# Nanobody substitutions against ribosomal protein bS6

The target was bS6 from Acidobacteriota, a protein of the small ribosomal subunit.

Target sequence: MRLYDIVALVTPDLNDEDAQKVASEYRKILSDGGAEIVKDETWGRRRLAFPILRKREAYYHYFQVSAEPAAIAETERRMKLSDQVLRHLAVRADLELKRAAKSAVRQREKAAKRPPRPPAPMAPTVPPPSAEASAPAEKGEPS

Starting nanobody: QVQLQESGGGLVQAGGSLRLSCAASGNIFDLFLMGWYRQAPGKEREFVAAIAYSGGTEYADSVKGRFTISRDNAKNTVYLQMNSLKPEDTAVYYCASIISGYWGQGTQVTVSS

Folding the sequences together gives this model.
Amino acid sequence: MRLYDIVALVTPDLNDEDAQKVASEYRKILSDGGAEIVKDETWGRRRLAFPILRKREAYYHYFQVSAEPAAIAETERRMKLSDQVLRHLAVRADLELKRAAKSAVRQREKAAKRPPRPPAPMAPTVPPPSAEASAPAEKGEPS
Amino acid sequence: QVQLQESGGGLVQAGGSLRLSCAASGNIFDLFLMGWYRQAPGKEREFVAAIAYSGGTEYADSVKGRFTISRDNAKNTVYLQMNSLKPEDTAVYYCASIISGYWGQGTQVTVSS
């Protein structure tokens, strides 16, 4: 079993009670798949920094679970089919942290549904050690 | 759109300390894994430290025991406490959104002998 972090965004079209019922349904799916629930937290209805599926708010729900990969895959499959889950993320934070340690940030790619992102700043030119550094933009890995 | 802004860089003597900050804006998905990277003159950008929203961390071997990454999730801010600084730590330090591939503008850290 491995530790997973799961964030689900539930449509703001539901009221608080029905949004919590959605979260409870996914808790049950995880438990029925043999997952051990380590954390189960509502983060509430929050404004999004940018829209997702034309919604400007969502109910955030967080699970941290110890589970086999198959239980996570089934939970994600059901979330992808749901009309009520705007977006989800399931990550093995331990694995992703180790991957980050071994490579540059190169996520990537394009996401077909995402708006264009501004390019990231780049490192400055090479100055003498005590000189002021410039902060050039760095472009992410293009696809 | 994810936006990242670093601060806290400067000139410090070897053995000294600095704390870097990264103010982030974006949806939690994009900010779930955050990190610090650095680039010294004439070298490739290298990993320094990373932190998950849930609190897990990872460090480059060269900074373990000297640097501490932390985050305040209520403020969407990530910190790098740098202690026992060495001239080899001189670089531009970048905050990054690891999942989304966004970078900040960088902040210069210069450690004099």
């Amino acid at each position: 079993m491995r530790l997973y972090d799961i964030v689900a965004l539930v449509t703001p079209d539901l009221n608080d009670e029905d949004a919590q019922k959605v979260a409870s349904e996914y808790r049950k799916i995880l438990s029925d798949g043999g997952a051990e629930i380590v954390k189960d937290e509502t983060w509430g209805r929050r404004r999004l920094a940018f829209p997702i599926l034309r919604k400007r708010e969502a109910y955030y729900h967080y699970f941290q679970v110890s589970a086999e990969p198959a239980a996570i895959a089934e939970t994600e499959r059901r979330m992808k089919l749901s009309d009520q889950v705007l977006r989800h993320l399931a990550v093995r934070a331990d694995l992703e942290l180790k991957r980050a340690a071994k490579s540059a940030v190169r996520q990537r790619e394009k996401a077909a549904k995402r708006p264009p992102r501004p390019p990231a700043p780049m490192a400055p030119t090479v100055p003498p050690p005590s000189a002021e550094a410039s902060a050039p933009a760095e472009k992410g890995e293009p696809s | 759109q994810v936006q990242l802004q670093e601060s806290g860089g400067g000139l410090v003597q070897a053995g000294g300390s600095l704390r870097l900050s990264c103010a982030a804006s974006g949806n939690i998905f994009d900010l779930f894994l955050m990190g610090w990277y650095r680039q010294a003159p004439g070298k490739e950008r290298e990993f320094v430290a990373a932190i998950a929203y849930s609190g897990g961390t990872e460090y480059a071997d060269s900074v373990k025991g000297r640097f501490t990454i932390s985050r305040d999730n209520a403020k969407n801010t990530v910190y790098l406490q740098m202690n026992s600084l060495k001239p080899e730590d001189t670089a531009v330090y970048y905050c990054a959104s690891i999942i989304s591939g966004y970078w900040g503008q960088g902040t210069q850290v210069t450690v004099s002998s």

The site spanned a largely hydrophobic sheet face (Val7, Leu9, Trp43, Tyr60, Leu89 and Val91, alongside Asp5), a loop containing Leu48 to Phe50, and a helix containing Glu96 to Ala101. The nanobody's CDR1 lay across the loop and sheet and reached the helix, while CDR2, CDR3 and framework Phe47 added further contacts. Numbering is sequential along each chain, not by an antibody scheme.

All structures and effects on binding described here came from computation, not from experiments. Each mutant was compared with the current lead, initially the starting nanobody.

## F32H

F32H in CDR1 made predicted affinity fall sharply. The binder's Phe32 had rested on Asp5, Val7, Leu89 and Val91 of the target's sheet, whereas the histidine mutant could not be placed reliably. A smaller, more polar ring probably suited this mostly nonpolar patch poorly.

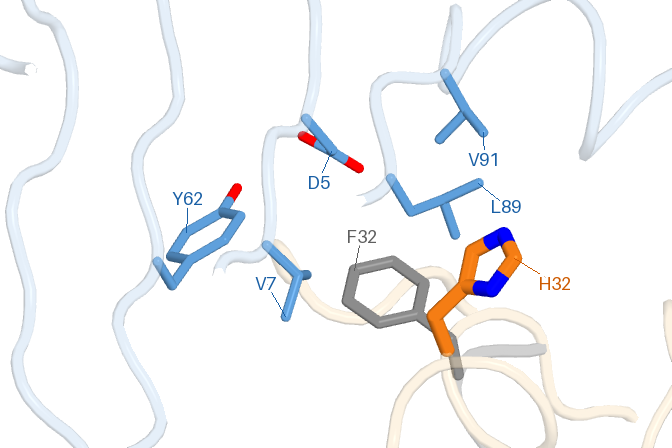
F32H beside target Asp5, Val7, Tyr62, Leu89 and Val91, with the old side chain in gray, the new one in orange and target residues in blue. Dashes in these pictures mark polar contacts in a single prediction; the description keeps to bonds found in a majority of the models.

## S97D

The CDR3 substitution S97D was computed to be highly unfavorable. The binder's Ser97 had no consistent contact with the target, yet aspartate left the binding mode uncertain. Lost contacts did not explain this, though the added charge may have disturbed the loop.

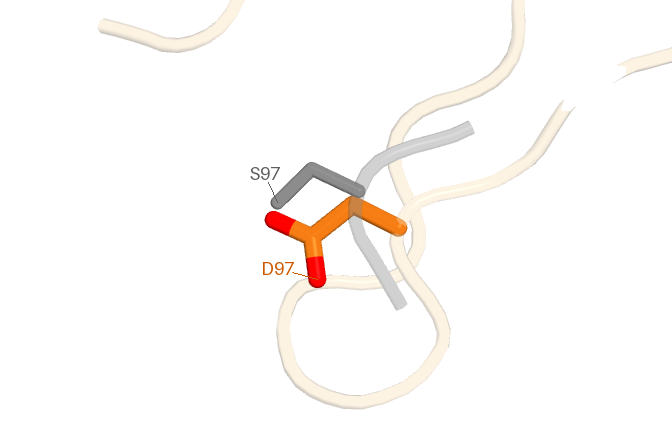
S97D, with no target residue near enough to be drawn.

## D30G

D30G in CDR1 came out far behind in the prediction. The binder's Asp30 had only grazed target Phe50 and Arg87, and glycine made no lasting contact. The nanobody shifted, and its Asn27 lost both its packing and its backbone hydrogen bond with target Ala49. Glycine's flexibility may have loosened CDR1.

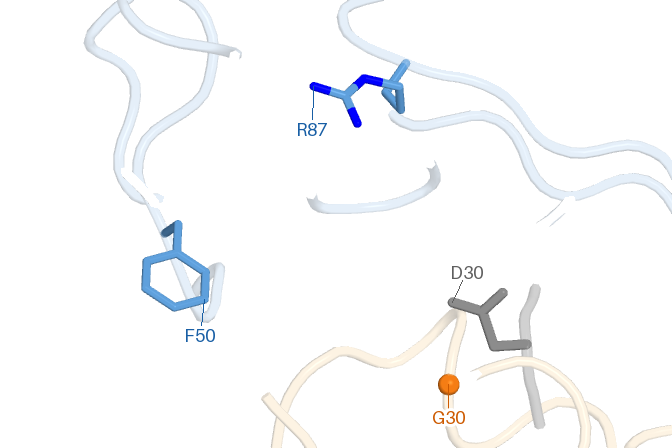
D30G near target Phe50 and Arg87.

## L33Y

With L33Y in CDR1, the modelled interaction got weaker. Tyrosine kept the leucine's contacts with target Glu96 and Leu97, reached Val91 and hydrogen-bonded to Asp5. As the binder moved, its Ile28 gained target Arg46 and its Tyr37 bonded to the backbone of Ala100.

However, binder Phe32 lost target Val91, and binder Ser54 lost its hydrogen bond to Asp5. The larger side chain seemed to win contacts at its neighbors' expense.

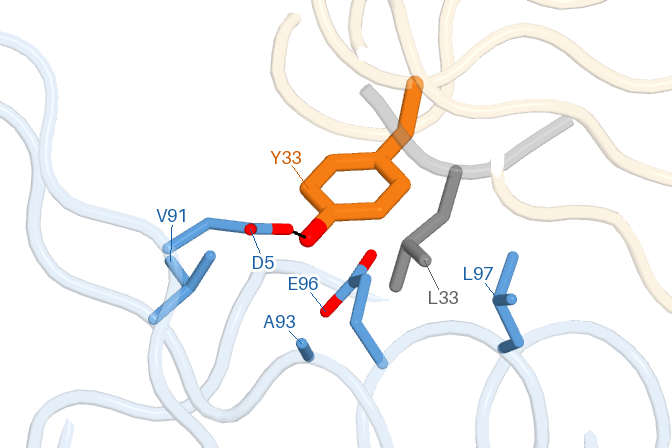
L33Y among target Asp5, Val91, Ala93, Glu96 and Leu97.

## Y53D

Y53D in CDR2 was expected to reduce affinity greatly. The binder's Tyr53 had lain against target Trp43, and no dependable complex emerged with aspartate. A short, charged side chain was probably a poor substitute for a ring against the indole.

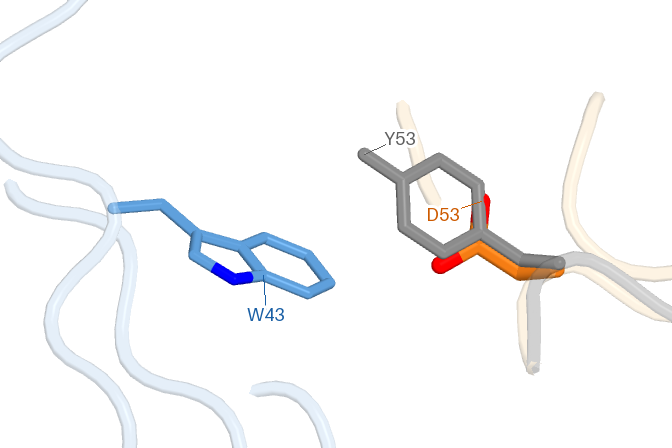
Y53D laid onto the earlier design's pose, beside target Trp43.

## A52W

Predicted affinity fell steeply with A52W in CDR2. The binder's Ala52 had sat just within reach of Ala93 and Leu97 on the target helix, and the tryptophan mutant had no well-defined placement. The space there was probably too small for so bulky a residue.

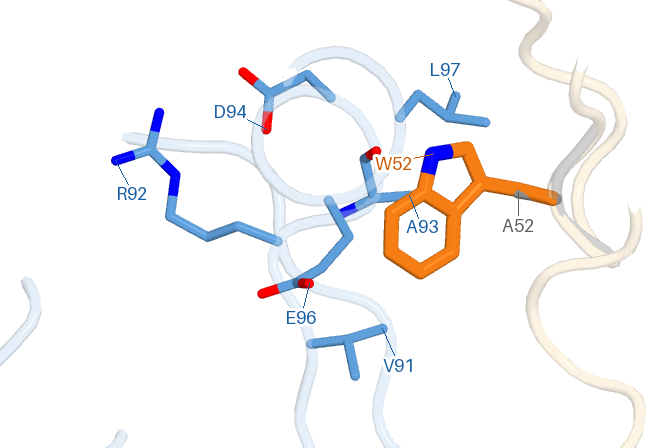
A52W laid onto the earlier design's pose, with target Val91 through Asp94, Glu96 and Leu97.

## I99Y

I99Y in CDR3 came out ahead in the prediction and became the current lead. The binder's Ile99 had only brushed target Leu89, whereas tyrosine packed against Glu96. The longer, flatter side chain apparently bridged a gap to the helix. The gain came despite a shift in which binder Phe29 lost target Val7.

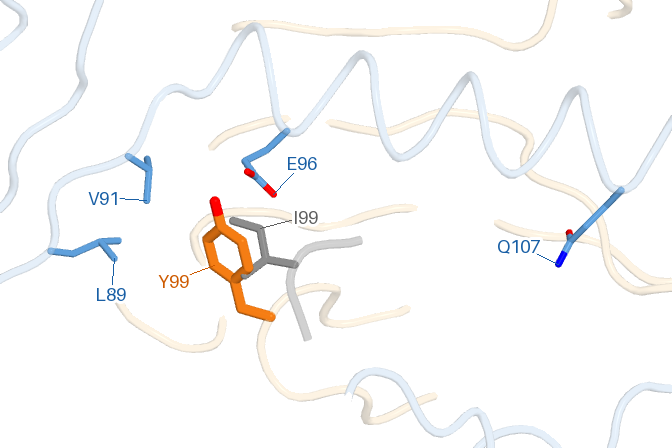
I99Y with target Leu89, Val91, Glu96 and Gln107.

## G26S

For G26S in CDR1, the modelled interaction got much weaker. The binder's Gly26 had lightly touched target Ala49 and Phe50, and serine left the complex poorly defined. Glycine may have allowed a backbone shape or close approach that helped neighboring Asn27 bond to the target loop.

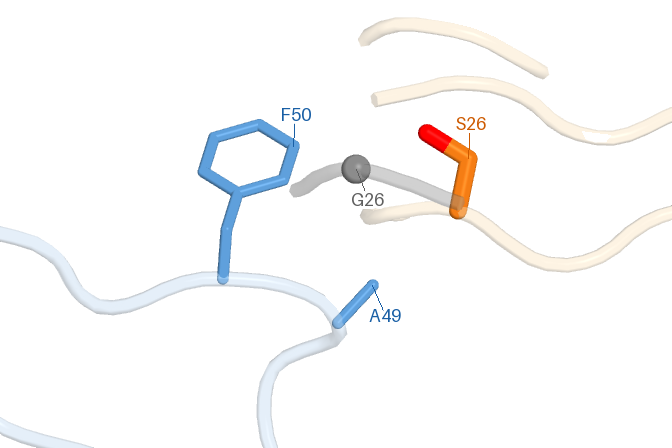
G26S next to target Ala49 and Phe50.

## F32N

The F32N mutant came out well behind the current lead in the prediction. Asparagine replaced the binder ring that covered target Asp5, Val7, Leu89 and Val91, and no trustworthy arrangement was found. Together with F32H, this suggested that the patch needed a large, nonpolar partner.

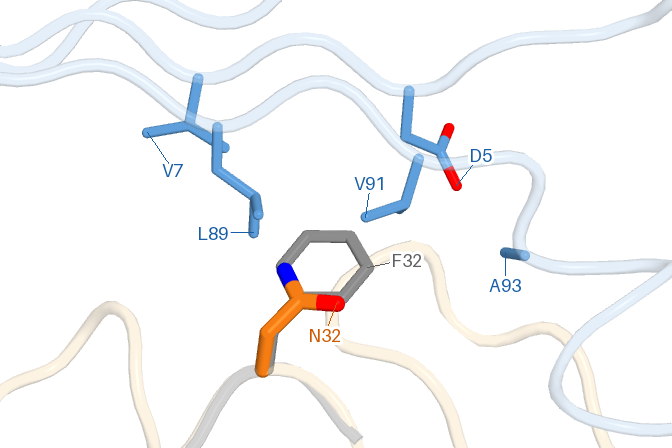
F32N laid onto the earlier design's pose, over target Asp5, Val7, Leu89, Val91 and Ala93.

## Y99F

Y99F was computed to be favorable and replaced tyrosine in the current lead. The binder's ring still met target Glu96 and, with a shift in position, now also lay against Val91. The hydroxyl was evidently dispensable, and removing it may have let the ring settle closer to the hydrophobic sheet.

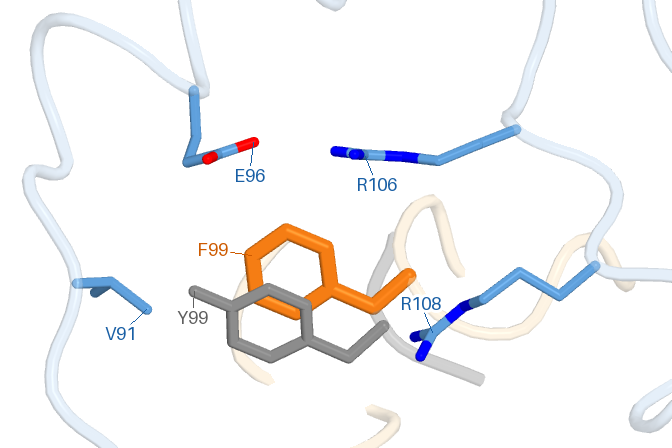
Y99F with target Val91, Glu96, Arg106 and Arg108.

## I98Y

With I98Y in CDR3, predicted affinity fell. Both isoleucine and tyrosine packed against target Ala100, so the extra bulk found no new partner, although the binder moved. The contacts gave no clear reason for the decline.

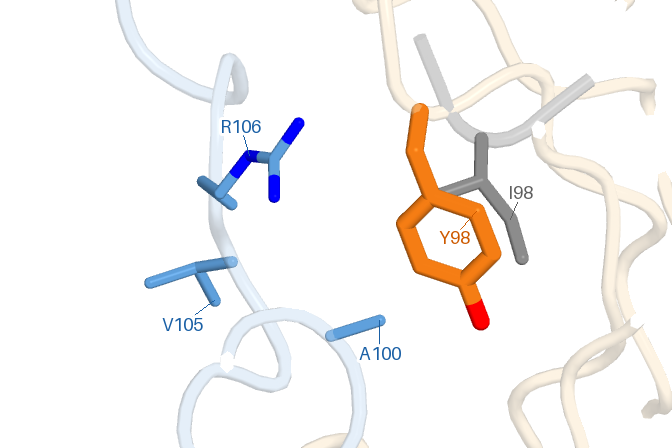
I98Y near target Ala100, Val105 and Arg106.

## Y53H

Y53H was expected to enhance affinity and joined Phe99 in the current lead. Histidine preserved the binder's contact with target Trp43, and the nanobody repositioned so that its Phe29 also reached target Ile52. Unlike aspartate, histidine kept a ring against the indole, and its smaller size may have permitted the adjustment.

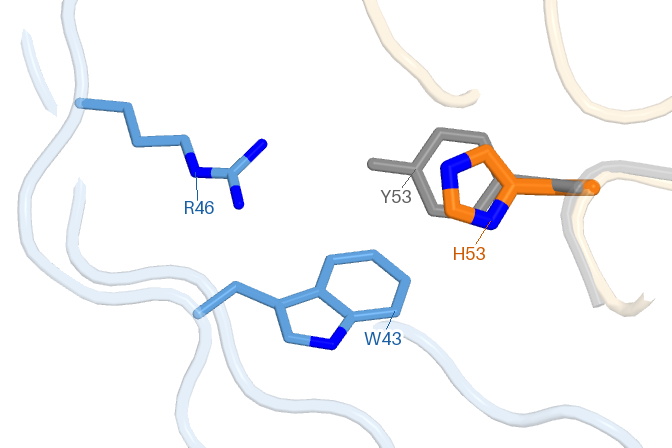
Y53H beside target Trp43 and Arg46.

## F99V

The modelled interaction weakened greatly with F99V. In the current lead, the binder's Phe99 spanned target Leu89, Val91 and Glu96, but valine held none of them. The binder also shifted, and its Phe29 lost target Ile52. As with the original isoleucine, a branched side chain seemed to lack the reach of a ring.

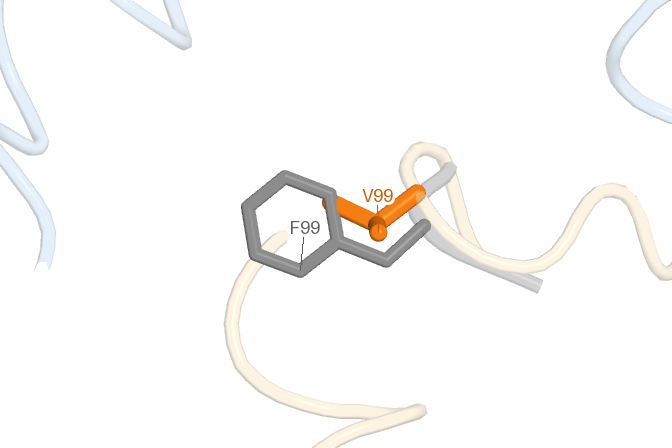
F99V with the old binder laid onto the new pose and no target residue near enough to be drawn.

## I28F

I28F in CDR1 was computed to be strongly unfavorable. The binder's Ile28 had by then settled against target Val7 and Tyr60. Phenylalanine kept both and added Trp43, while binder Phe32 gained target Ala93.

The accompanying shift, though, separated binder Asn27 from target Leu48, Phe29 from target Ile52, and Phe32 from target Val7. The larger ring probably pushed the rest of CDR1 out of its fit.

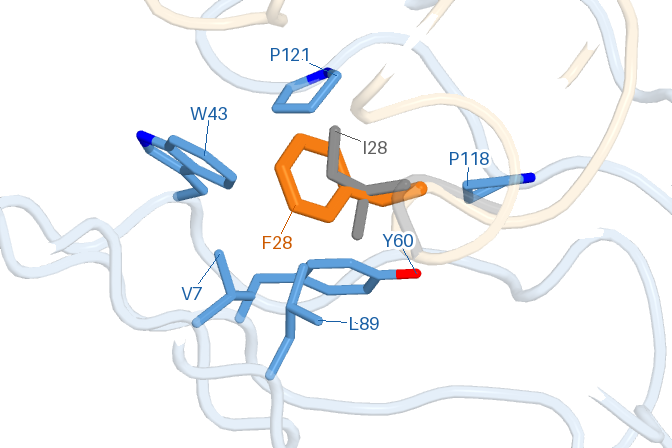
I28F with the old binder laid onto the new pose, showing target Val7, Trp43, Tyr60, Leu89, Pro118 and Pro121.

## S100R

S100R in CDR3 was expected to reduce affinity. The binder's Ser100 had no regular target partner, and arginine only skimmed target Val126 as the binder shifted. These sparse contacts left the loss unexplained.

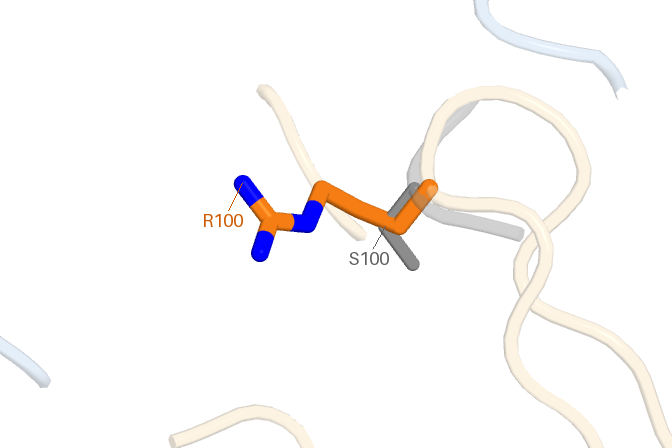
S100R with the old binder laid onto the new pose and no target residue near enough to be drawn.

## E58N

Predicted affinity dropped sharply for E58N in CDR2. The binder's Glu58 had packed against target Leu97, and the asparagine mutant found no reliable binding position. The shorter side chain may have missed that leucine. Losing a negative charge near target Lys98 could also have mattered, although no salt bridge had been seen.

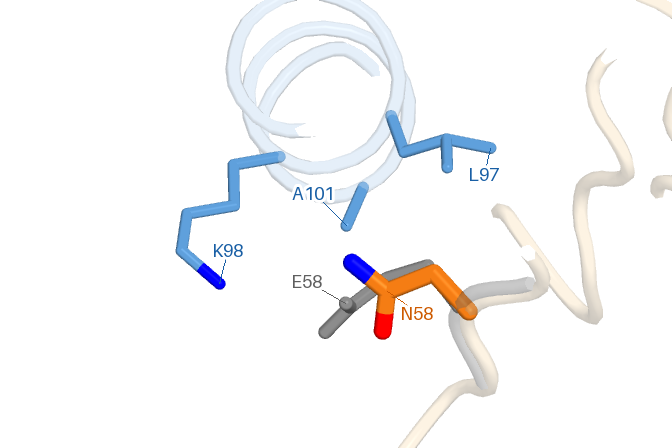
E58N laid onto the earlier design's pose, near target Leu97, Lys98 and Ala101.

## F29K

F29K in CDR1 came out far behind in the prediction. The binder's Phe29 had nestled among target Leu9, Ile52, Arg87, His88 and Leu89, and lysine left the complex without a convincing geometry. A flexible, positive side chain probably fitted badly among hydrophobic residues and beside an arginine.

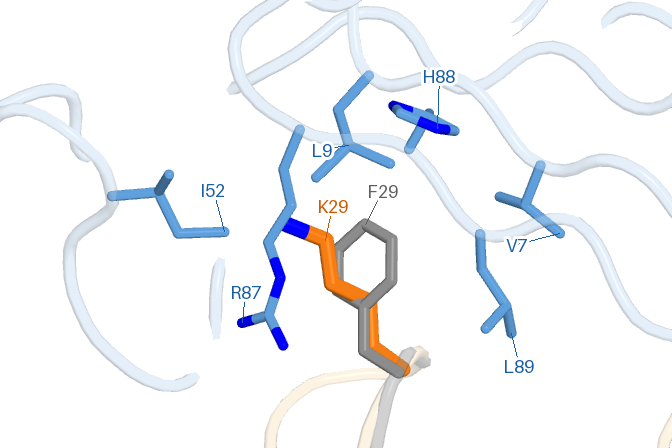
F29K laid onto the earlier design's pose, among target Val7, Leu9, Ile52, Arg87, His88 and Leu89.

## The final design

The best design carried Y53H and I99F, the latter reached by way of tyrosine. It came out far ahead of the starting nanobody in the prediction, with a confidently modelled interface.

Final sequence: QVQLQESGGGLVQAGGSLRLSCAASGNIFDLFLMGWYRQAPGKEREFVAAIAHSGGTEYADSVKGRFTISRDNAKNTVYLQMNSLKPEDTAVYYCASIFSGYWGQGTQVTVSS

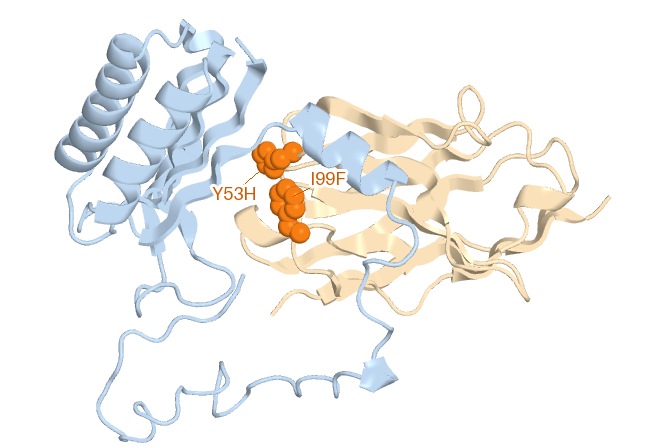
The whole final complex, with the target in pale blue, the binder in pale orange and side chains that differ from the start as orange spheres.

## What the predictions favored against bS6

The predictions favored a closely fitted CDR1, with large nonpolar rings at binder positions 29 and 32 on the target's sheet. Compact aliphatic residues did better than aromatic ones at positions 28, 33 and 98. Binder Asn27 hydrogen-bonded to the backbone of target Ala49 and Phe50, and nearby Gly26 and Asp30 were worth keeping despite their slight contacts.

In CDR2, the preferred residues were small Ala52, a ring at position 53 against target Trp43 (histidine over tyrosine), and Glu58 against target Leu97. In CDR3, position 99 did best with an aromatic ring, particularly phenylalanine, linking target Leu89 and Val91 to Glu96. Binder Ser54 bonded to target Asp5, and framework Phe47 and Trp103 met target Ala100 and Ala101, and Arg108, respectively, though none of these binder residues was varied.

The predictions argued against polar replacements for the CDR1 phenylalanines, new charges at positions 29, 53, 97 or 100, a short side chain at 99, and extra bulk that gained local contacts while displacing its neighbors.